# Shaping a minibinder against oyster TRIM3

Our binder covers a patch of beta strands and loops on tripartite motif-containing protein 3 (TRIM3) from the oyster family, Ostreidae. The patch offers a strand whose backbone is free to pair, a spread of hydrophobic side chains, and several aspartates.

Here is the target: MNLDICVADGHNNAIIVVNCAGKLRFRYTGIFNPIGIATDSQGRILAVEAPENRIHILDQDGQFLRYIDNCGLLTPWGLSVDNDDKLIVLRRDSGNVKKIQYCQ

And here is our starting 66-residue minibinder: SEKTYTITFDLDGYGNVAVVVNKKVITVKNEIVKIDFENDGVKYTLKAEIKRKDGKEVLELTLTQL

Folding the sequences together gives this model.
């Protein structure tokens, strides 16, 4: 599980997750044009749905948990997760970085 | 030891794709990307490349365990 490879297949409106043997684990299709993607220490998957200015959070098995969508000036593009499981969002229009606590 | 996997996706001319493994995020576009990481004391290298096949762009991933 920790070695899953997650791919944001934005043109096909999907996140694809394969194991280290290259075998498909699941395909998440509840997202429009995902372009940024990251994982956290719990194996959660975070993906930018850029046209909707929101981020999907999935568990390690691809089950939808919640959105991060309450940022009116957020133009999310790039994602990463720091060592404290804080989400770092790179904004497209400004190049600014926003840090978000999403674990509770 | 080394294991190589080819994971083929139809990118349909988008030209780049974000990939994440073990919290390491890479963007693959028009060049080979290599990333080293460690999980549970084991070291790995992931090589990622977009190749053109039959007029379409596909993503190829190679994972090497060191």
């Amino acid at each position: 599980m920790n070695l899953d490879i997650c791919v944001a297949d934005g043109h096909n409106n999907a996140i694809i997750v394969v194991n280290c043997a290259g075998k498909l684990r699941f395909r998440y299709t509840g997202i429009f044009n995902p372009i940024g993607i990251a994982t956290d220490s719990q194996g959660r998957i975070l993906a930018v749905e850029a046209p909707e200015n929101r981020i999907h959070i999935l568990d390690q098995d691809g089950q939808f948990l919640r959105y991060i969508d309450n940022c009116g000036l957020l133009t999310p593009w790039g994602l990463s997760v720091d060592n404290d499981d804080k989400l770092i969002v790179l904004r497209r229009d400004s190049g600014n970085v926003k840090k978000i606590q999403y674990c509770q | 030891s080394e294991k190589t996997y080819t994971i083929t996706f139809d990118l349909d001319g988008y030209g780049n794709v974000a990939v994440v493994v073990n919290k390491k995020v890479i963007t693959v576009k028009n060049e080979i990307v290599k990333i080293d990481f460690e999980n549970d004391g084991v070291k790995y290298t992931l090589k990622a490349e977009i190749k053109r096949k039959d007029g379409k762009e596909v993503l190829e991933l190679t994972l090497t365990q060191l």

The binder's second strand pairs with the target, Ala18 and Val20 making backbone hydrogen bonds to target Ala8 and Cys6. Side chains from other binder strands cover target Leu3, Ile5 and Val7.

Every structure and outcome here is computed, and none is confirmed by experiment. Each step mutates the best binder so far, which we call the working design. Mutations arrive in groups, so explanations are inferences.

## Step 1: Val17Pro/Asn39Lys/Leu63Ile

Val17, on the pairing strand, grazes target Val7 and Ala8, while Asn39 rests on target Leu3 and Leu63 on target Cys20. Versus the working design, this trio is predicted to bind worse. No reliable placement emerges, so contacts cannot say why. Proline, lacking an amide hydrogen, may disrupt the strand.

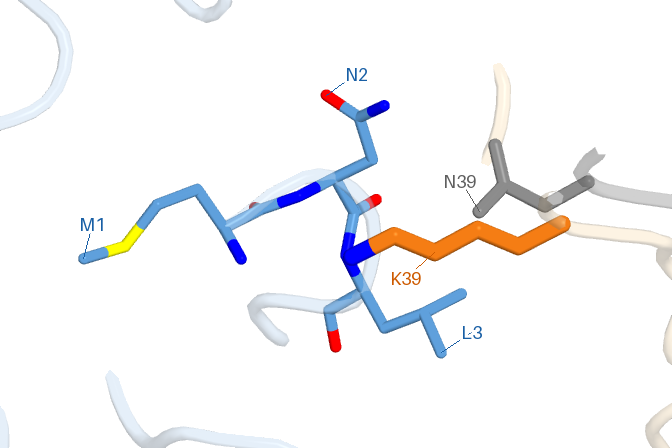
Asn39Lys is overlaid on the earlier pose near target Met1, Asn2 and Leu3, with the old side chain gray, the new orange and the target blue. Throughout, dashed lines are the polar contacts of just the one model drawn; the text counts only contacts that most of the models share.

## Step 2: Val17Phe/Val20Leu/Lys23Met

Along with lightly engaged Val17, we change Val20, which lies against target Cys6 and Ile37 through Thr39, and loop residue Lys23, which meets target Asp40 and salt-bridges to Asp85. At a glance, these mutations seem to hurt predicted binding badly. The binder's position becomes uncertain. Losing the positive charge and two strand-favoring valines could both matter.

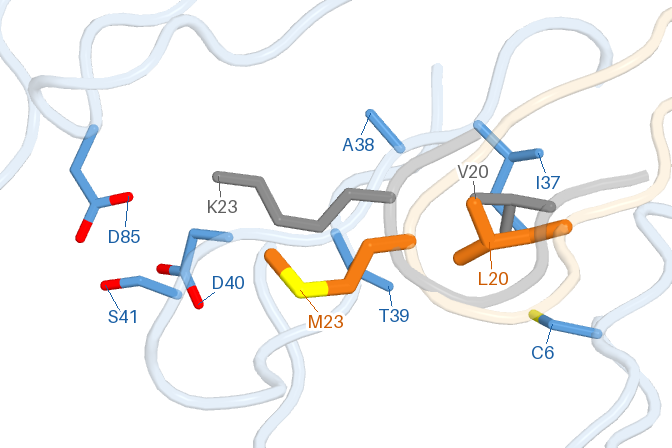
Val20Leu/Lys23Met appears with target Cys6, Ile37, Asp40 and Asp85.

## Step 3: Val20Lys/Val21Asn/Asn22Tyr

Val20 pairs with target Cys6, Val21 covers target Ile5, and Asn22 skims target Asn2 and Asp4. Swapping in these three is expected to leave a weaker binder.

The binder shifts. Lys20 pairs with target Asp4, Asn21 only brushes target Thr39 through Ser41, and Tyr22 finds no lasting partner. Binder Asn16 takes over Ala18's backbone bond. Polar replacements for the valines probably suit this hydrophobic stretch poorly.

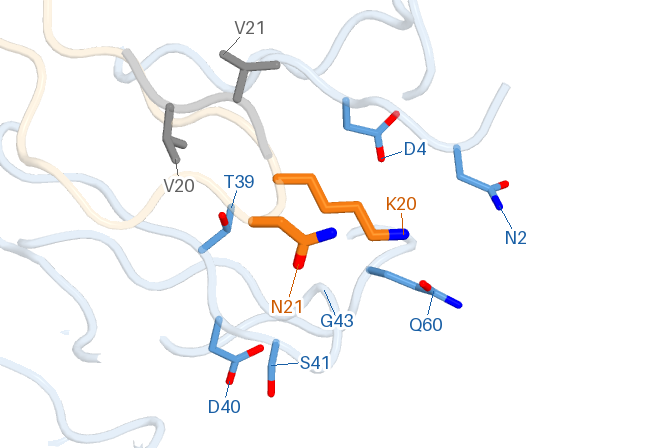
Val20Lys/Val21Asn is shown near target Asp4, Thr39 and Gly43, with the old binder overlaid on the new pose.

## Step 4: Tyr14Phe/Ala18Leu/Lys23Glu

Tyr14 grazes target His11 and Ile35, Ala18 supplies its backbone bond, and Lys23 faces target Asp40 and Asp85. Against the working design, the variant is modelled as binding worse.

Phe14 gains a backbone bond to target His11, and Leu18 reaches target Ile35, Gly36 and Ile37. But Glu23 loses the salt bridge, and placing an acid near aspartates plausibly outweighs those gains.

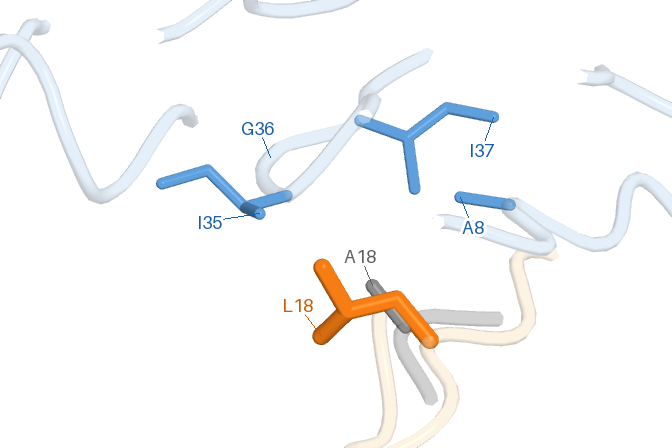
Ala18Leu sits beside target Ala8, Ile35, Gly36 and Ile37.

## Step 5: Phe9Ile/Val21Ile/Asn39Asp

We are still on the starting design, where Phe9 covers target Val7 and Ile16, Val21 target Ile5, and Asn39 target Leu3. On a quick look, this set seems to help predicted binding, and it becomes the working design.

Ile9 now touches target Asp9, while the other two keep their partners. Ile21 adds a carbon and retains valine's beta branching, perhaps fitting target Ile5 more snugly, but we cannot divide up the credit.

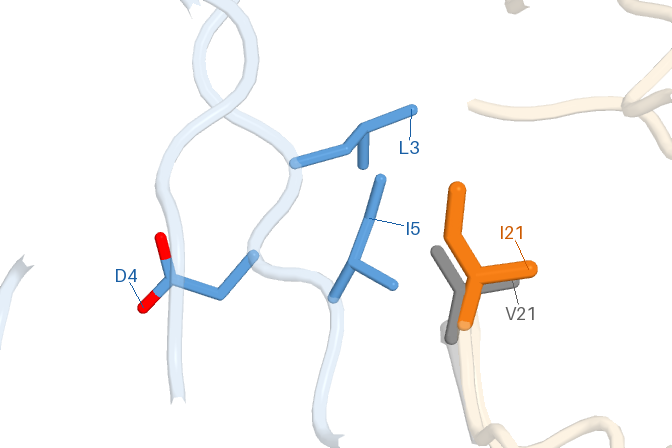
Val21Ile is drawn with target Leu3, Asp4 and Ile5.

## Step 6: Leu11Arg/Asp12Asn/Val25Trp/Phe37Trp

Loop residue Asp12 contacts target His11, which Leu11 just brushes. Val25 meets target Ala38, and Phe37 target Leu3. Bringing in these four is predicted to give a much weaker binder.

Asn12 hydrogen-bonds to target His11 and Asn33, Trp25 spreads over target Cys6, Ala38, Thr39 and Ile45, and Trp37 adds target Met1. Yet the binder moves, and Ala18 loses its backbone bond. The bulky rings may force the strands out of register.

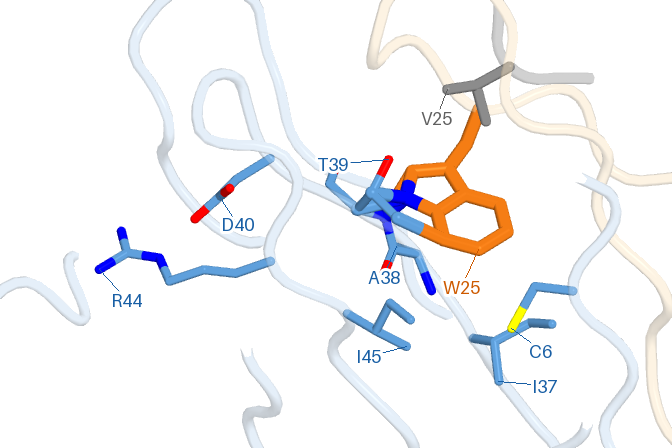
Val25Trp appears among target Cys6, Ala38, Thr39 and Ile45, with the old binder superimposed on the new pose.

## Step 7: Leu11Gln/Tyr14Leu/Asp39Gln/Leu59Phe

Leu11 and Tyr14 contribute little contact here, whereas Asp39 lies on target Leu3 and Leu59 on target Val7. Compared with the working design, computed binding is far worse. With no dependable complex to inspect, we can only suggest that phenylalanine crowds the space around target Val7.

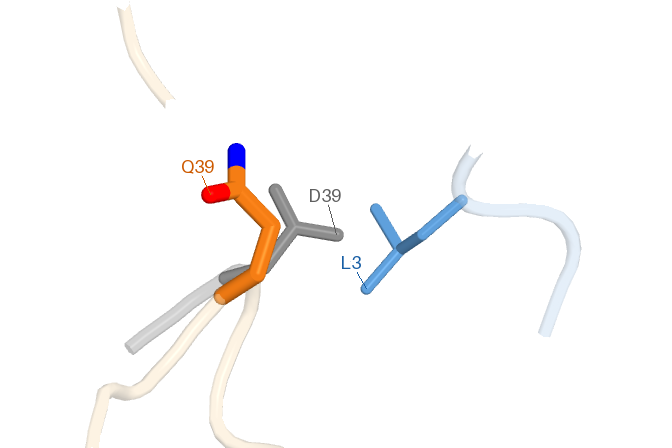
Asp39Gln is set on the earlier pose beside target Leu3.

## Step 8: Tyr14Thr/Ile21Glu/Lys23Ala/Leu63Met

Ile21 covers target Ile5, Lys23 meets target Asp40, Leu63 skims target Cys20, and Tyr14 has no regular partner. In brief, the combination seems to hurt predicted binding severely. Its placement is unresolved, but a carboxylate against hydrophobic target Ile5 is a likely cost, as is removing lysine from an acidic neighborhood.

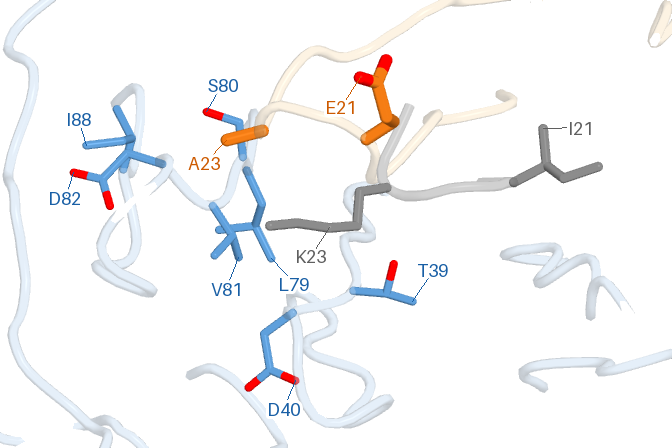
Ile21Glu/Lys23Ala is overlaid on the earlier pose, with target Thr39, Asp40 and Asp82.

## Step 9: Leu11Val/Ile21Leu/Leu63Arg

Ile21 sits on target Ile5, while Leu11 and Leu63 lightly touch target His11 and Cys20, respectively. These swaps are expected to leave a far weaker binder. No trustworthy arrangement results. Leucine matches isoleucine in size but lacks its beta branch, so shape may matter, though either accompanying mutation could be responsible.

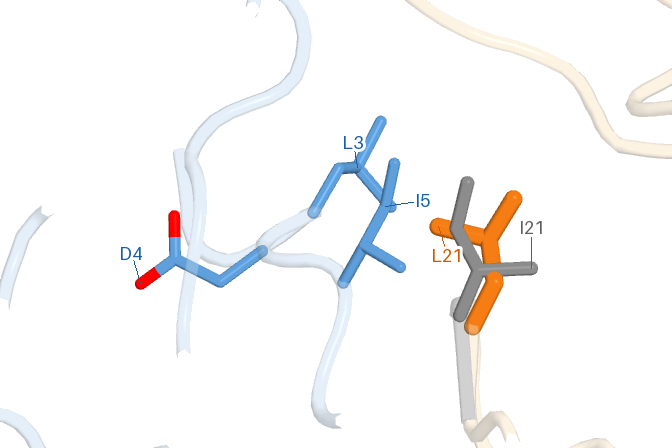
Ile21Leu is shown with target Leu3, Asp4 and Ile5.

## Step 10: Tyr5Leu/Ile7Val/Tyr44Gln

Tyr5 lies across target Ile5 and Cys20 through Gly22, hydrogen-bonding to the Cys20 backbone. Ile7 contacts target Ile16, and Tyr44 target Leu3. Versus the working design, this variant is predicted to bind far worse. It cannot be placed with confidence. Removing two rings and shortening an isoleucine probably strips away hydrophobic cover.

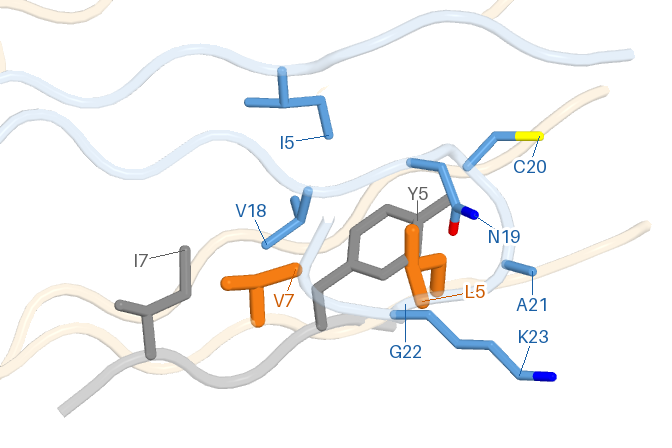
Tyr5Leu/Ile7Val is placed on the earlier pose near target Ile5, Val18, Cys20 and Gly22.

## Step 11: Leu11Lys/Tyr14Pro/Ala18Leu/Leu61Met

Leu11 grazes target His11, Tyr14 lacks a stable contact, Ala18 pairs with target Ala8, and Leu61 covers target Ile5. On a quick pass, these seem to help predicted binding, and we carry all four forward.

Lys11 approaches target Asp9, Pro14 rests on target His11, and Met61 stays on target Ile5. Binder Ile9 settles onto target Val7 and Ile16. Leu18 keeps its backbone bond and covers target Ile35 through Ile37, just as in step 4, suggesting that its companions caused that earlier loss.

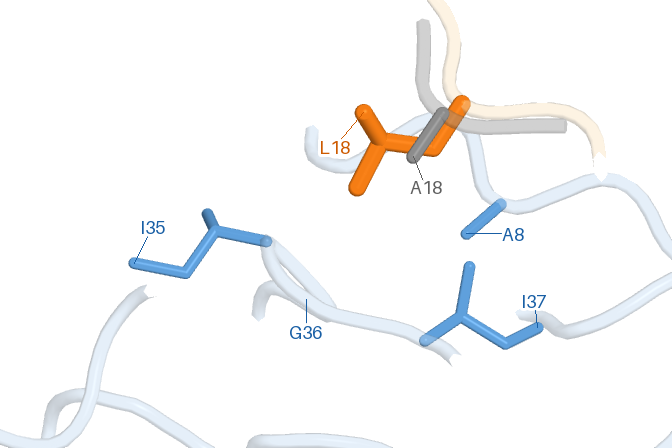
Ala18Leu is pictured with target Ala8 and Ile35 through Ile37.

## Step 12: Ile7Trp/Leu18Phe/Ile21Asn

Ile7 now touches target Gly22, Leu18 spans target Ile35 through Ile37, and Ile21 covers target Ile5. Substituting all three is expected to yield a much weaker binder. The complex is too uncertain to supply contacts. The rings may be oversized, and asparagine again puts a polar group at a hydrophobic position.

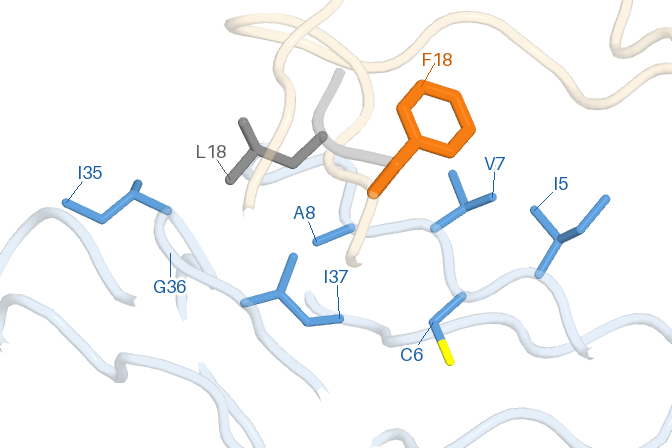
Leu18Phe is superimposed on the earlier pose by target Ala8, Ile35 and Ile37.

## Step 13: Gly13Lys/Asp39Lys/Tyr44Phe

Loop residue Gly13 has no consistent partner, while Asp39 and Tyr44 both contact target Leu3. Relative to the working design, this set is predicted to bind better, so we keep it.

Lys13 lies against target His11 and Asn12, with a backbone hydrogen bond to the latter, and binder Lys11 now salt-bridges to target Asp9. Lys39 and Phe44 remain on target Leu3. Added positive charge, a better-seated loop and a less polar ring could each contribute.

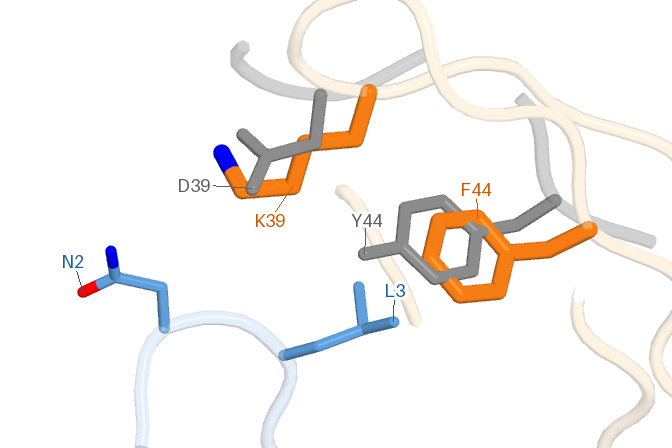
Asp39Lys/Tyr44Phe appears beside target Asn2 and Leu3.

## Step 14: Lys11Tyr/Ile21Tyr/Phe44Tyr

Lys11 holds that salt bridge, Ile21 touches target Leu3 and Ile5, and Phe44 also meets target Leu3. In short, three tyrosines seem to hurt predicted binding greatly, leaving no credible placement. Earlier working designs tolerate Tyr44, so suspicion falls on the lost charge at position 11 and the bulk at 21.

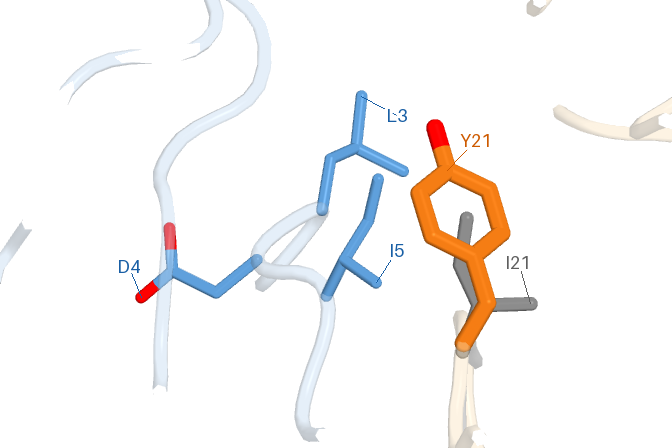
Ile21Tyr is drawn near target Leu3, Asp4 and Ile5.

## Step 15: Ile7Val/Lys11Glu/Asp12Glu/Leu46Val

Ile7 covers target Val18 and Gly22, and Lys11 pairs with target Asp9. Asp12 and Leu46 just brush target Asn12 and Ile5, respectively. Swapping in this set is predicted to leave a far weaker binder.

Val7 of the binder contacts target Ile16 and Val18, but the other three new residues disengage, and binder Lys13 loses target Asn12. Reversing the charge facing target Asp9 likely pushes the loop away.

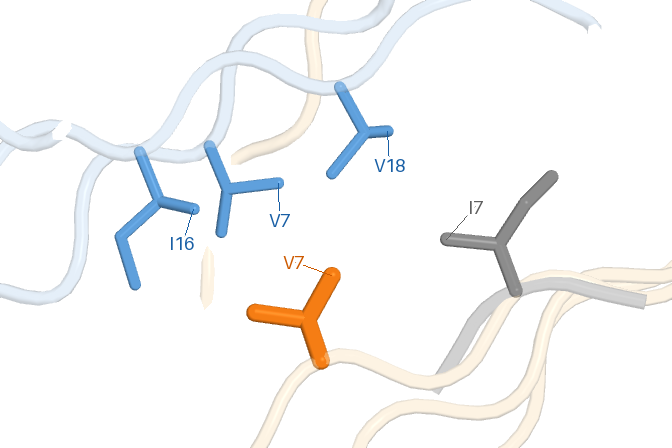
Ile7Val is shown with target Val7, Ile16 and Val18, the old binder overlaid on the new pose.

## Step 16: Lys11Ile/Val17Pro/Leu63Gln

Lys11 bridges to target Asp9, Val17 rests on target Val7 and Asp9, and Leu63 meets target Cys20. Against the working design, modelled binding is far worse.

The binder slides, with Pro17 bonding to the backbone of target Ile37, while Ile11 and Gln63 make only glancing contacts. As in step 1, proline may spoil the original strand pairing, and the salt bridge is gone too.

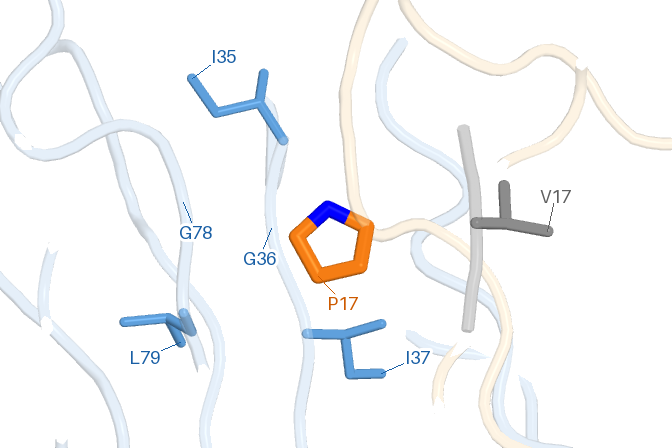
Val17Pro appears near target Ile37 and Gly78, with the old binder set on the new pose.

## Step 17: Tyr5Val/Gly15Asn/Leu18Ile

Tyr5 touches target Ala21, Gly15 skims target His11, and Leu18 spans target Ile35 through Ile37. At a glance, these mutations seem to hurt predicted binding sharply.

Val5 meets target Gly22, Asn15 stays marginal, and Ile18 keeps its backbone bond but loses target Gly36. Binder Ile9 also leaves target Val7 and Ile16. The first strand may loosen, though these modest changes do not fully explain so large a drop.

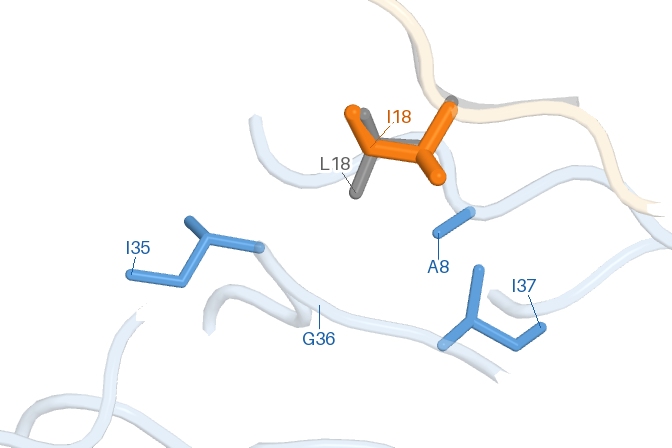
Leu18Ile sits beside target Ala8, Ile35, Gly36 and Ile37.

## What this target wants

Our best design comes from step 13, combines the mutations of steps 5, 11 and 13, and is predicted to bind far better than the start, with a confidently modelled interface.

Here is its sequence: SEKTYTITIDKDKPGNVLVVINKKVITVKNEIVKIDFEKDGVKFTLKAEIKRKDGKEVLEMTLTQL

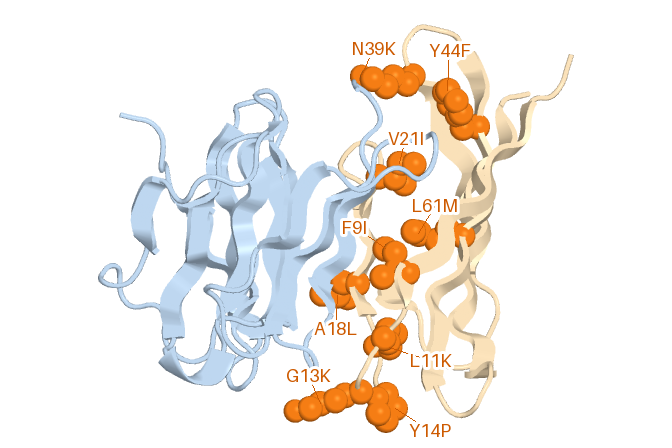
The whole final complex shows the target in pale blue, the binder in pale orange, and side chains that differ from the start as orange spheres.

The predictions favor a binder strand paired to target Ala8 and Cys6 through positions 18 and 20. They favor valine at 17 and 20, leucine at 18 over target Ile35 through Ile37, and a beta-branched hydrophobe at 21 against target Ile5.

Around that strand, they favor hydrophobic cover. Binder Tyr5, Ile7 and Leu63 lie along target Val18 and Cys20 through Gly22. Ile9 and Leu59 take target Val7, Met61 takes target Ile5, and Phe37 and Phe44 join Lys39 on target Leu3. In the binder's loops, they favor lysines: 11 at target Asp9, 13 at target His11 and Asn12, and 23 at target Asp40.

Bearing in mind that no mutation is tested alone, the predictions argue against proline in the pairing strand, polar or aromatic residues at 21, acids at 11 or 23, and shrinking Tyr5. Even exchanging leucine and isoleucine deserves caution, and extra contacts count for little when the original strand pairing is lost.